Side-chain swaps in a nanobody against ferrous iron transport protein A

A phenylalanine sits on a helix of ferrous iron transport protein A from Bacillota, close to a run of beta strand. This protein is our target, and that surface is where our binder, a nanobody, is modelled to sit.

The target sequence: MTLANSVKGQTVCIAAIKHPMVRAQAIRFGISEGETVMIQEIIPAGPVIVRKKHQELAIGRKMAEDIQITLVS

The starting binder: QVQLQESGGGLVQAGGSLRLSCTTSGFDIIYYYLSWFRQAPGEEREFVGEIYGSSGSTRYADSVKGRFTISRDNAKNTFYLQMNSLKTEDTAVYYCARLPADDDAGPVIVRLPWGQGTQVTVSS

Backbone model:
Amino acid sequence: MTLANSVKGQTVCIAAIKHPMVRAQAIRFGISEGETVMIQEIIPAGPVIVRKKHQELAIGRKMAEDIQITLVS
Amino acid sequence: QVQLQESGGGLVQAGGSLRLSCTTSGFDIIYYYLSWFRQAPGEEREFVGEIYGSSGSTRYADSVKGRFTISRDNAKNTFYLQMNSLKTEDTAVYYCARLPADDDAGPVIVRLPWGQGTQVTVSS
């Protein structure tokens, strides 16, 4: 399951970030393995918008396809 | 420098209409998803709708579908939220945002920077 396959309203845990460049960028925004985020909105064929605490992050679809997740709720 | 500025908020009676503007600079809106969000007091920010600058394709949250319309003017680098049939639950600070469109240029992740927004107050 990837971030790109998530559903609006889900809370997910970041299980793995495959691409090293993606991981390095994501860490700067507080997105790393073991962190949880809420799926705020999914733009069809576009970005995935996630919320972490009080910040909204827009993650491009190709990047989101490389981020593995597990469903928390 | 990328900038987005909301304007057009105000006080309006329920059933009324209001048009918000998001004036942008530092980028060409044709290449981005352009979105509206809103936040009521004590609530989390919620998605209202979006437009893709190139195609003009739009999508809306269920709570506003059929009442709100997003449009853009690429020549003015500006996009709009037309709000009709306003309800008291539409009272919020409204924010505009630029969202990345997917491409092959590399990893894309951005923090959505929120400006001051524009207050919309719908009275009964």

Every structure and binding effect here is computed rather than measured, and any of them may be mistaken. Numbering runs sequentially along each chain, with no antibody scheme applied.

At the start, the binder's CDR3 loop pairs backbone to backbone with target E56, A58 and G60, while CDR1, CDR2 and the framework meet the stretch from target Q40 to R51. Each round makes its swaps on the best design so far.

Round 1. Problem: Binder V108, in CDR3, shares a backbone hydrogen bond with target G60. Is V108G expected to enhance or reduce affinity? Solution: It is expected to enhance it greatly, and the swap is carried forward. Glycine keeps that bond, and its backbone also bonds to target Q25. Valine branches at the beta carbon, right beside the backbone, so removing it probably lets the loop settle more comfortably.

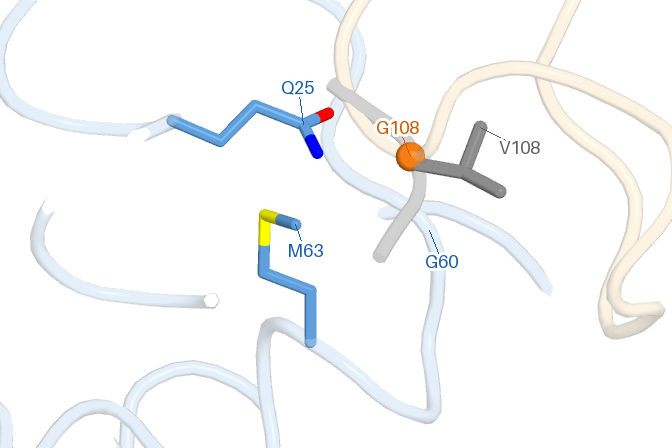
V108G beside target Q25, G60 and M63, with the old side chain in gray, the new residue in orange and the target in blue. Here and below, any dashes link polar atoms that lie close in one sampled model; the discussion ignores those that don't recur across predictions.

Round 2. Problem: In the binder's CDR3, P100 rests on target P47, A58, I59 and G60. Binder I109 nestles among target A26, F29, L57, I59 and M63, and binder L112 lies against target I49, E56 and A58. Rate P100N, I109L and L112I together: do they help, hurt or stay neutral? Solution: They are predicted to hurt badly and are dropped. No reliable placement of the binder emerges. Disturbed nonpolar packing is a plausible cause, but no single swap can be blamed.

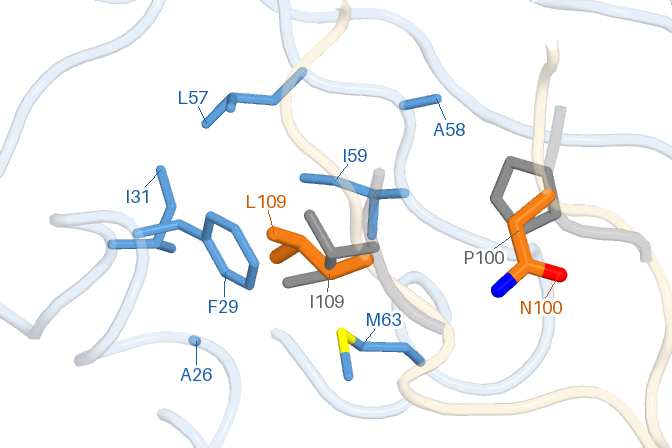
I109L and P100N with target A26, F29, I31, L57, A58, I59 and M63.

Round 3. Problem: Binder G108 bonds through its backbone to target Q25 and G60. How would you characterise the impact of G108M on the bound state? Solution: The modelled bound state is about as stable as before, and glycine stays. Methionine keeps the bond to target G60, loses the one to Q25, and leans on target V22, Q25 and M63. Its flexible chain may repay in packing what it costs elsewhere.

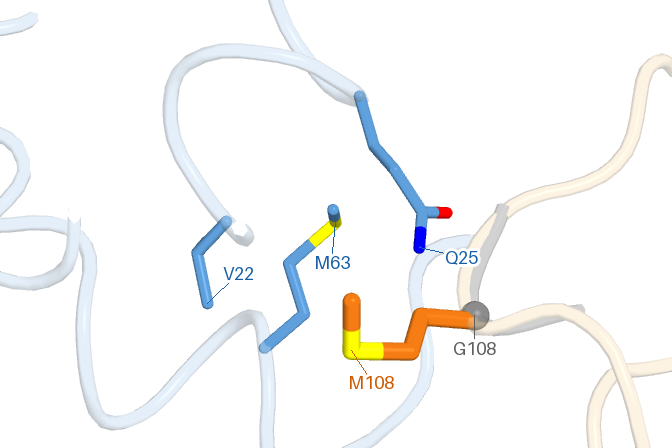
G108M with target V22, Q25 and M63.

Round 4. Problem: Binder I109 fills the nonpolar patch around target F29, and its backbone bonds to target Q25. What happens to affinity when I109W is introduced? Solution: Predicted affinity falls, so isoleucine stays. Tryptophan covers the same patch and reaches target I31 and I67, but binder positions 108 and 109 lose their backbone bonds to target Q25. The bulky ring probably displaces the loop, even as it touches more of the target.

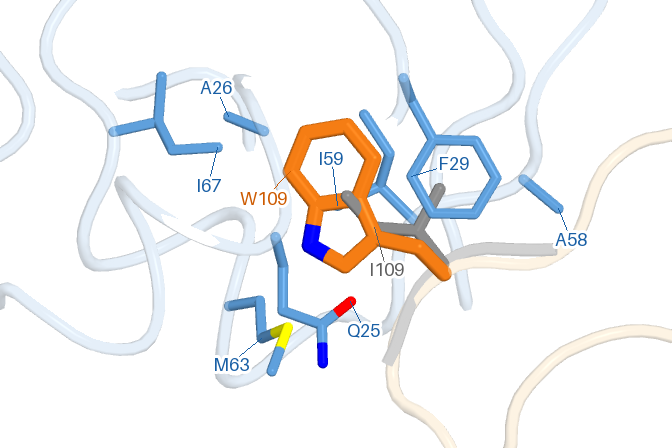
I109W with target Q25, A26, F29, A58, I59, M63 and I67.

Round 5. Problem: Return to binder G108, with its backbone bonds to target Q25 and G60. The claim is that the G108I variant and the best design so far are predicted to bind about equally. True or false? Solution: False; the variant is predicted to bind worse and is set aside. Isoleucine retains only the bond to target G60, and binder P100 loses touch with target I59 and G60. Isoleucine and valine are beta-branched while methionine is not, which suggests that branching matters more here than size.

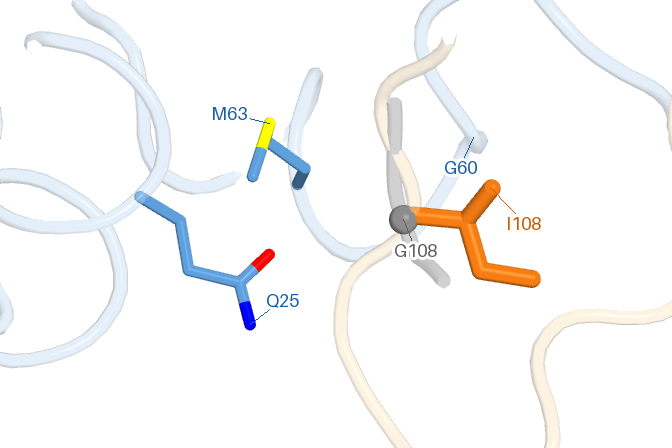
G108I with target Q25, G60 and M63.

Round 6. Problem: Binder I30, in CDR1, has no lasting target contact. Binder V110 and L112 pair with the backbone of target A58 and E56, and the leucine also covers target I49. The claim is that I30K, V110Y and L112D make a better predicted binder. Agree or disagree? Solution: Disagree; computed binding is far worse, and the set is dropped. The complex cannot be modelled with confidence. Aspartate beside the acidic target E56 is a suspect, though this round cannot separate the swaps.

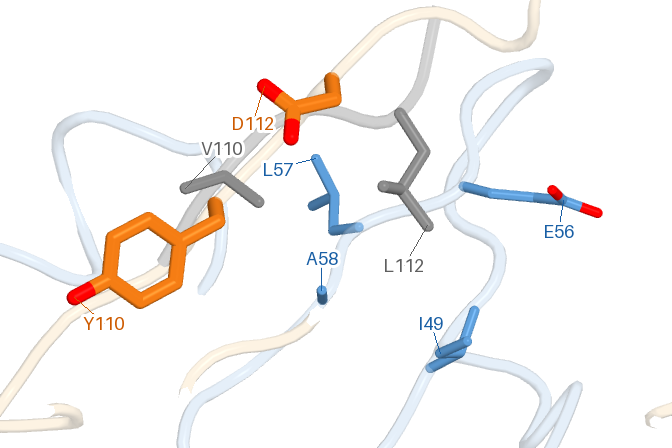
L112D and V110Y with target I49, E56, L57 and A58.

Round 7. Problem: Binder R111, in CDR3, lies across target F29 and L57 and hydrogen-bonds to target Q55. Is R111L expected to enhance or reduce affinity? Solution: It is expected to do neither, and is not adopted. Leucine touches target Q55 and L57, and binder L112 also reaches target L57. The arginine's charge and hydrogen bond therefore seem replaceable by nonpolar contact.

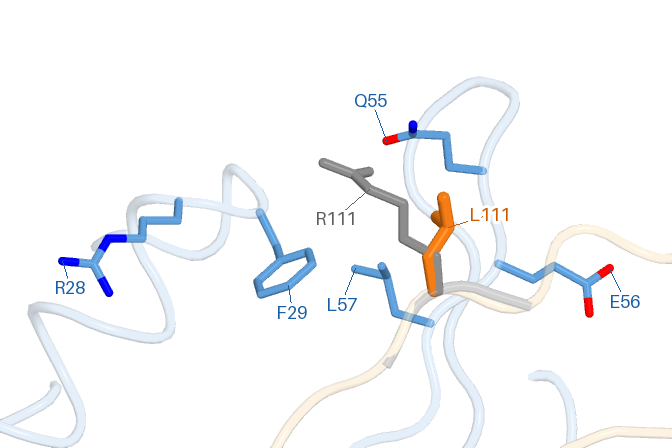
R111L with target R28, F29, Q55, E56 and L57.

Round 8. Problem: Binder P107, in CDR3, only grazes target Q25. Rate P107L: helps, hurts or neutral? Solution: It hurts predicted binding severely, so proline stays. Leucine finds no stable contact, binder G108 loses its bond to target Q25, and binder L99 leaves target P47. Proline's ring restricts the backbone, so it probably shapes the loop for the residues that do touch.

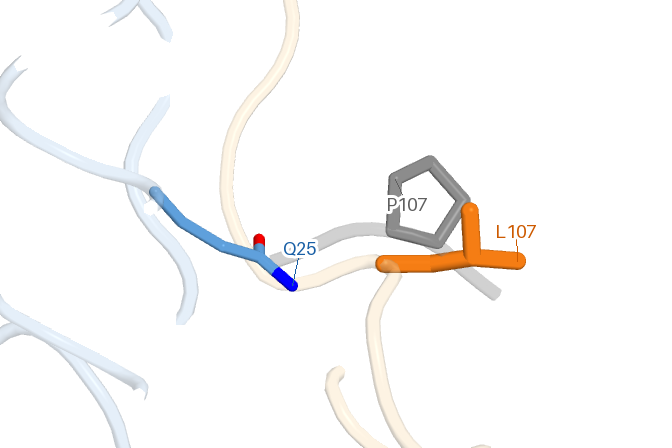
P107L with target Q25.

Round 9. Problem: Binder R59, in CDR2, hydrogen-bonds to the backbone of target P44. How would you characterise the impact of R59Y on the bound state? Solution: The modelled bound state is destabilised, and arginine stays. Tyrosine rests against target I43 and P44, and binder E50 meets target I43, but the hydrogen bond is gone. This target loop appears to prefer a long, flexible donor to an aromatic ring.

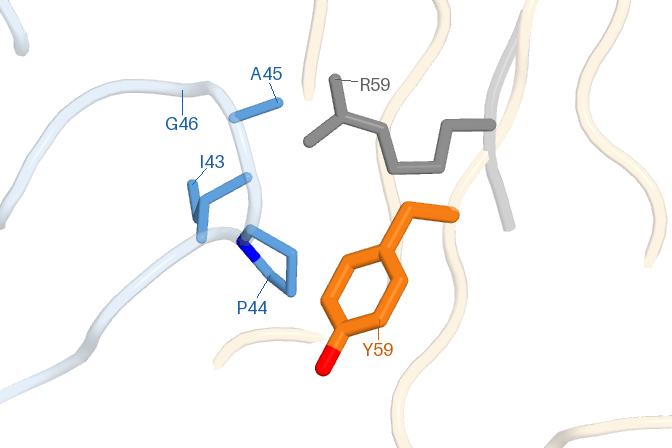
R59Y with target I43, P44, A45 and G46.

Round 10. Problem: Binder I29 and I30, in CDR1, make no persistent contact, while binder V110 pairs with the backbone of target A58. What happens to affinity with I29F, I30K and V110T? Solution: Predicted affinity holds steady, and the set is not kept. The new CDR1 residues stay disengaged, and threonine preserves the backbone bond. It shares valine's branched shape, which probably suits a strand equally well.

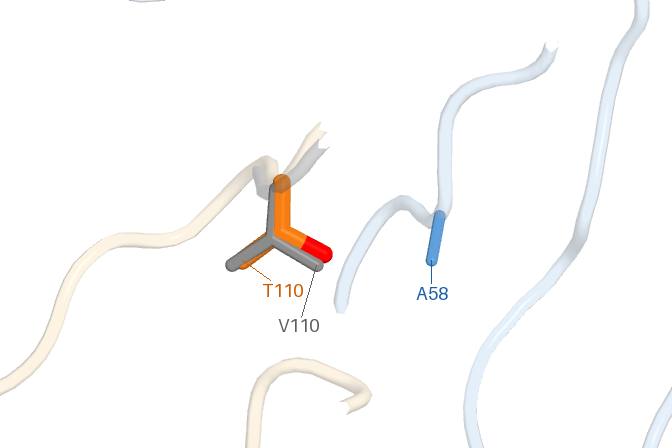
V110T with target A58.

Round 11. Problem: Binder Y33, in CDR1, has no consistent contact in the best design so far. The claim is that Y33R leaves predicted binding about equal. True or false? Solution: True, the two are computed to bind about equally, and tyrosine stays. Arginine reaches target P47, and binder D102 meets target G60. These additions seem too peripheral to count for much.

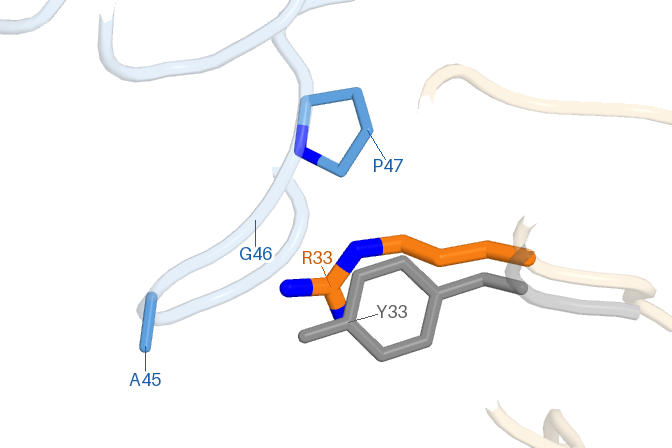
Y33R with target A45, G46 and P47.

Round 12. Problem: Binder A105 sits in CDR3 without any regular contact with the target. The claim is that A105G makes a better predicted binder. Agree or disagree? Solution: Agree, it is predicted to bind better, and the swap is carried forward. Glycine makes no lasting contact either, although the backbone of binder framework residue F47 gains a bond to target E41. Local contacts do not explain the gain; perhaps glycine eases a turn in the loop.

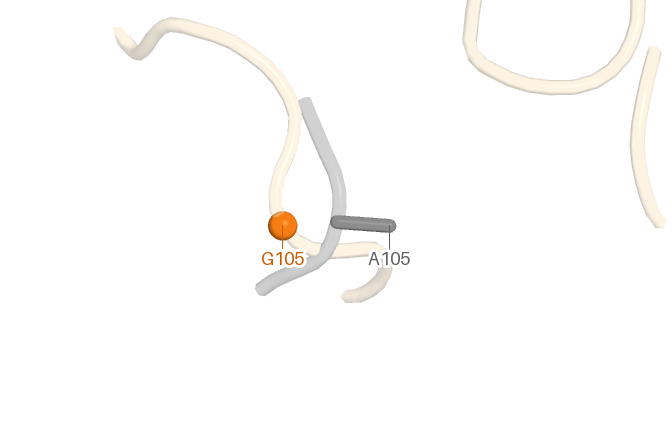
A105G, with no target residue near enough to draw.

Round 13. Problem: Next door, binder G106 also has no settled contact. Is G106Y expected to enhance or reduce affinity? Solution: It is expected to reduce it, so glycine stays. Tyrosine finds no partner, binder Y33 loses a contact it now has with target P47, and binder F47 loses its bond to target E41. The loop may need a backbone shape that glycine adopts more easily.

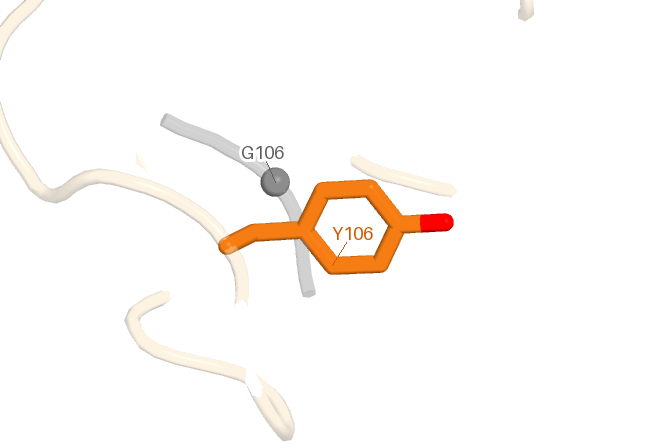
G106Y, with no target residue near enough to draw.

Round 14. Problem: In the best design so far, binder G108 holds the backbone of target G60. Rate G108S: helps, hurts or neutral? Solution: The prediction is neutral, and glycine stays. Serine keeps the bond and touches target M63, while binder I109 loses target A26. Like methionine, serine lacks a beta branch, which fits the idea that branching is what this position dislikes.

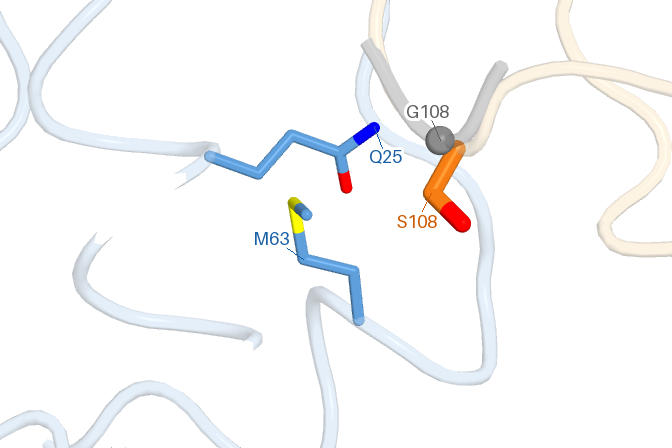
G108S with target Q25 and M63.

Round 15. Problem: Binder Y33 now rests on target P47. How would you characterise the impact of Y33F on the bound state? Solution: The modelled bound state is essentially unaltered, and the swap is not taken up. Phenylalanine meets target P47 too, so the tyrosine hydroxyl apparently adds little. With arginine also tolerated, this position looks permissive.

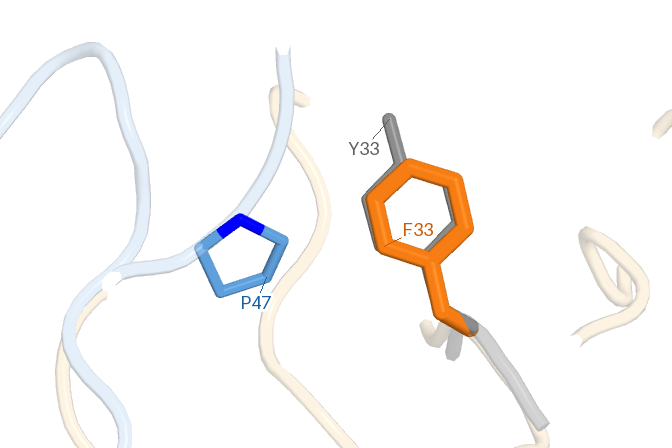
Y33F with target P47.

Round 16. Problem: Binder L112 lies against target I49, E56, L57 and A58, and pairs with the backbone of target E56. What happens to affinity when L112D is introduced alone? Solution: Predicted affinity falls, and leucine stays. Aspartate holds none of those contacts, though binder R111 picks up packing against target Q55. A short, charged side chain probably covers this nonpolar surface poorly and may be repelled by target E56.

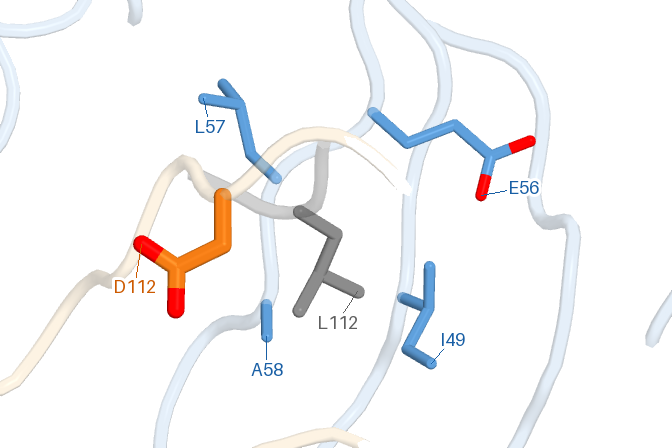
L112D with target I49, E56, L57 and A58.

Round 17. Problem: Binder I30 has no lasting contact, and binder E50, in CDR2, just brushes target I43. Binder R111 lies on target F29 and L57 and bonds to target Q55. The claim is that I30K, E50L and R111P leave predicted binding about equal. True or false? Solution: False; the variant is predicted to bind better, and all three swaps are carried forward. Lysine stays disengaged, leucine only brushes target I43, and proline rests on target F29. Binder R59 gains a bond to the backbone of target A45, while binder F47 loses its bond to target E41. Proline may stiffen CDR3, and leucine may suit a nonpolar neighbour better than glutamate does, but the credit cannot be divided.

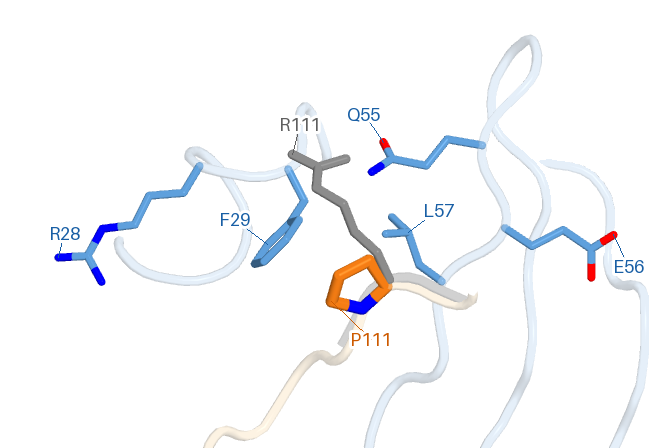
R111P with target R28, F29, Q55, E56 and L57.

Round 18. Problem: Binder P100 sits against target P47, A58, I59 and G60. The claim is that P100M makes a better predicted binder. Agree or disagree? Solution: Disagree; computed binding is far worse, and proline stays. Methionine touches the same residues, yet binder R59 loses its bonds to target P44 and A45, and binder L99 leaves target P47. Binder E44 also comes close to the like-charged target E56. The longer, more flexible residue probably shifts how the whole binder sits.

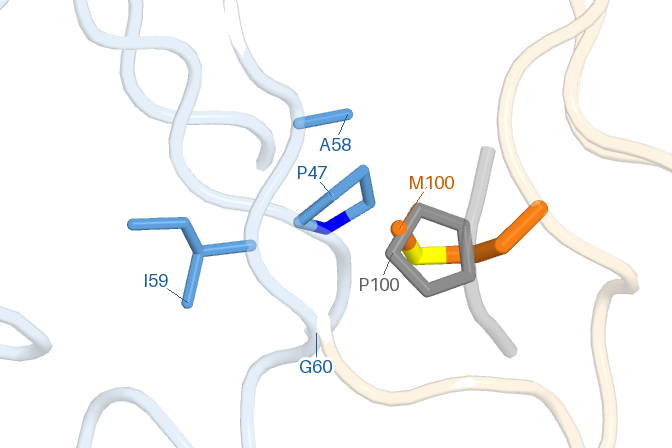
P100M with target P47, A58, I59 and G60.

Round 19. Problem: In CDR3, binder L99 touches target P47, binder D102 bonds to the backbone of target R61 and K62, and binder G108 bonds to target Q25 and G60. Are L99Y, D102P and G108N together expected to enhance or reduce affinity? Solution: They are expected to reduce it sharply and are dropped. There is no dependable arrangement of the complex to inspect. Proline cannot supply aspartate's side-chain hydrogen bonds, which may contribute, but any of the swaps could be responsible.

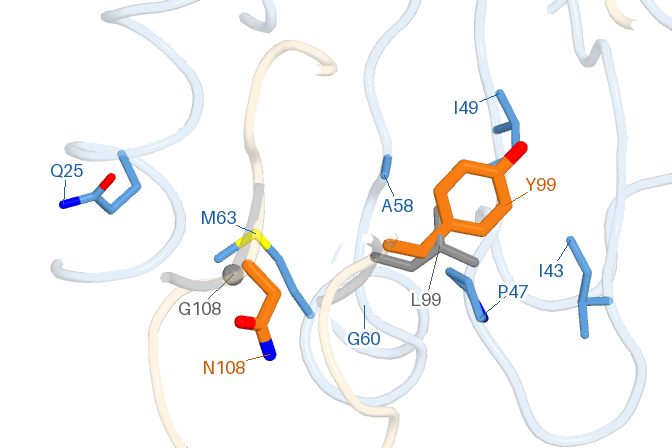
G108N and L99Y with target Q25, I43, P47, I49, A58, G60 and M63.

The best design overall comes from round 17 and carries I30K, E50L, A105G, V108G and R111P. It is predicted to bind far better than the start, with a confidently modelled interface.

Its sequence: QVQLQESGGGLVQAGGSLRLSCTTSGFDIKYYYLSWFRQAPGEEREFVGLIYGSSGSTRYADSVKGRFTISRDNAKNTFYLQMNSLKTEDTAVYYCARLPADDDGGPGIVPLPWGQGTQVTVSS

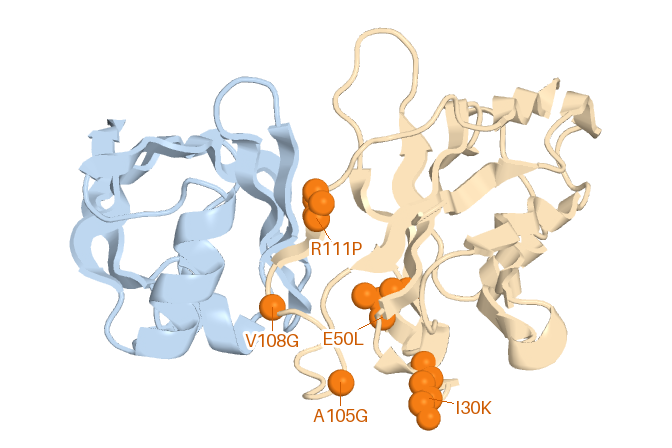
The whole final complex, with the target pale blue, the binder pale orange and the side chains that differ from the start as orange spheres.

So what does this target want from a binder? The predictions favour a CDR3 that pairs with the backbone of target E56, A58 and G60 and sets well-fitted nonpolar side chains alongside. In the binder, that means isoleucine at 109 for the patch around target F29, leucine at 112 over target I49, and proline at 100 against target P47. They also favour binder R59 as a donor to the backbone of target P44 and A45. Binder D102 bonds to the backbone of target R61 and K62, and binder R45 and W114 engage target E56, though none of these is tested alone.

Loop shape appears to matter too. The predictions favour glycine at binder positions 105 and 106, proline at 107, and glycine at 108, where serine and methionine are tolerated. Binder K30, L50 and P111 are favoured only as a group, and position 33 is forgiving. In the binder, the predictions argue against a beta branch at 108, a bulky ring at 109, a negative charge at 112, tyrosine at 59 or 106, and trading the prolines at 100 and 107 for longer nonpolar side chains.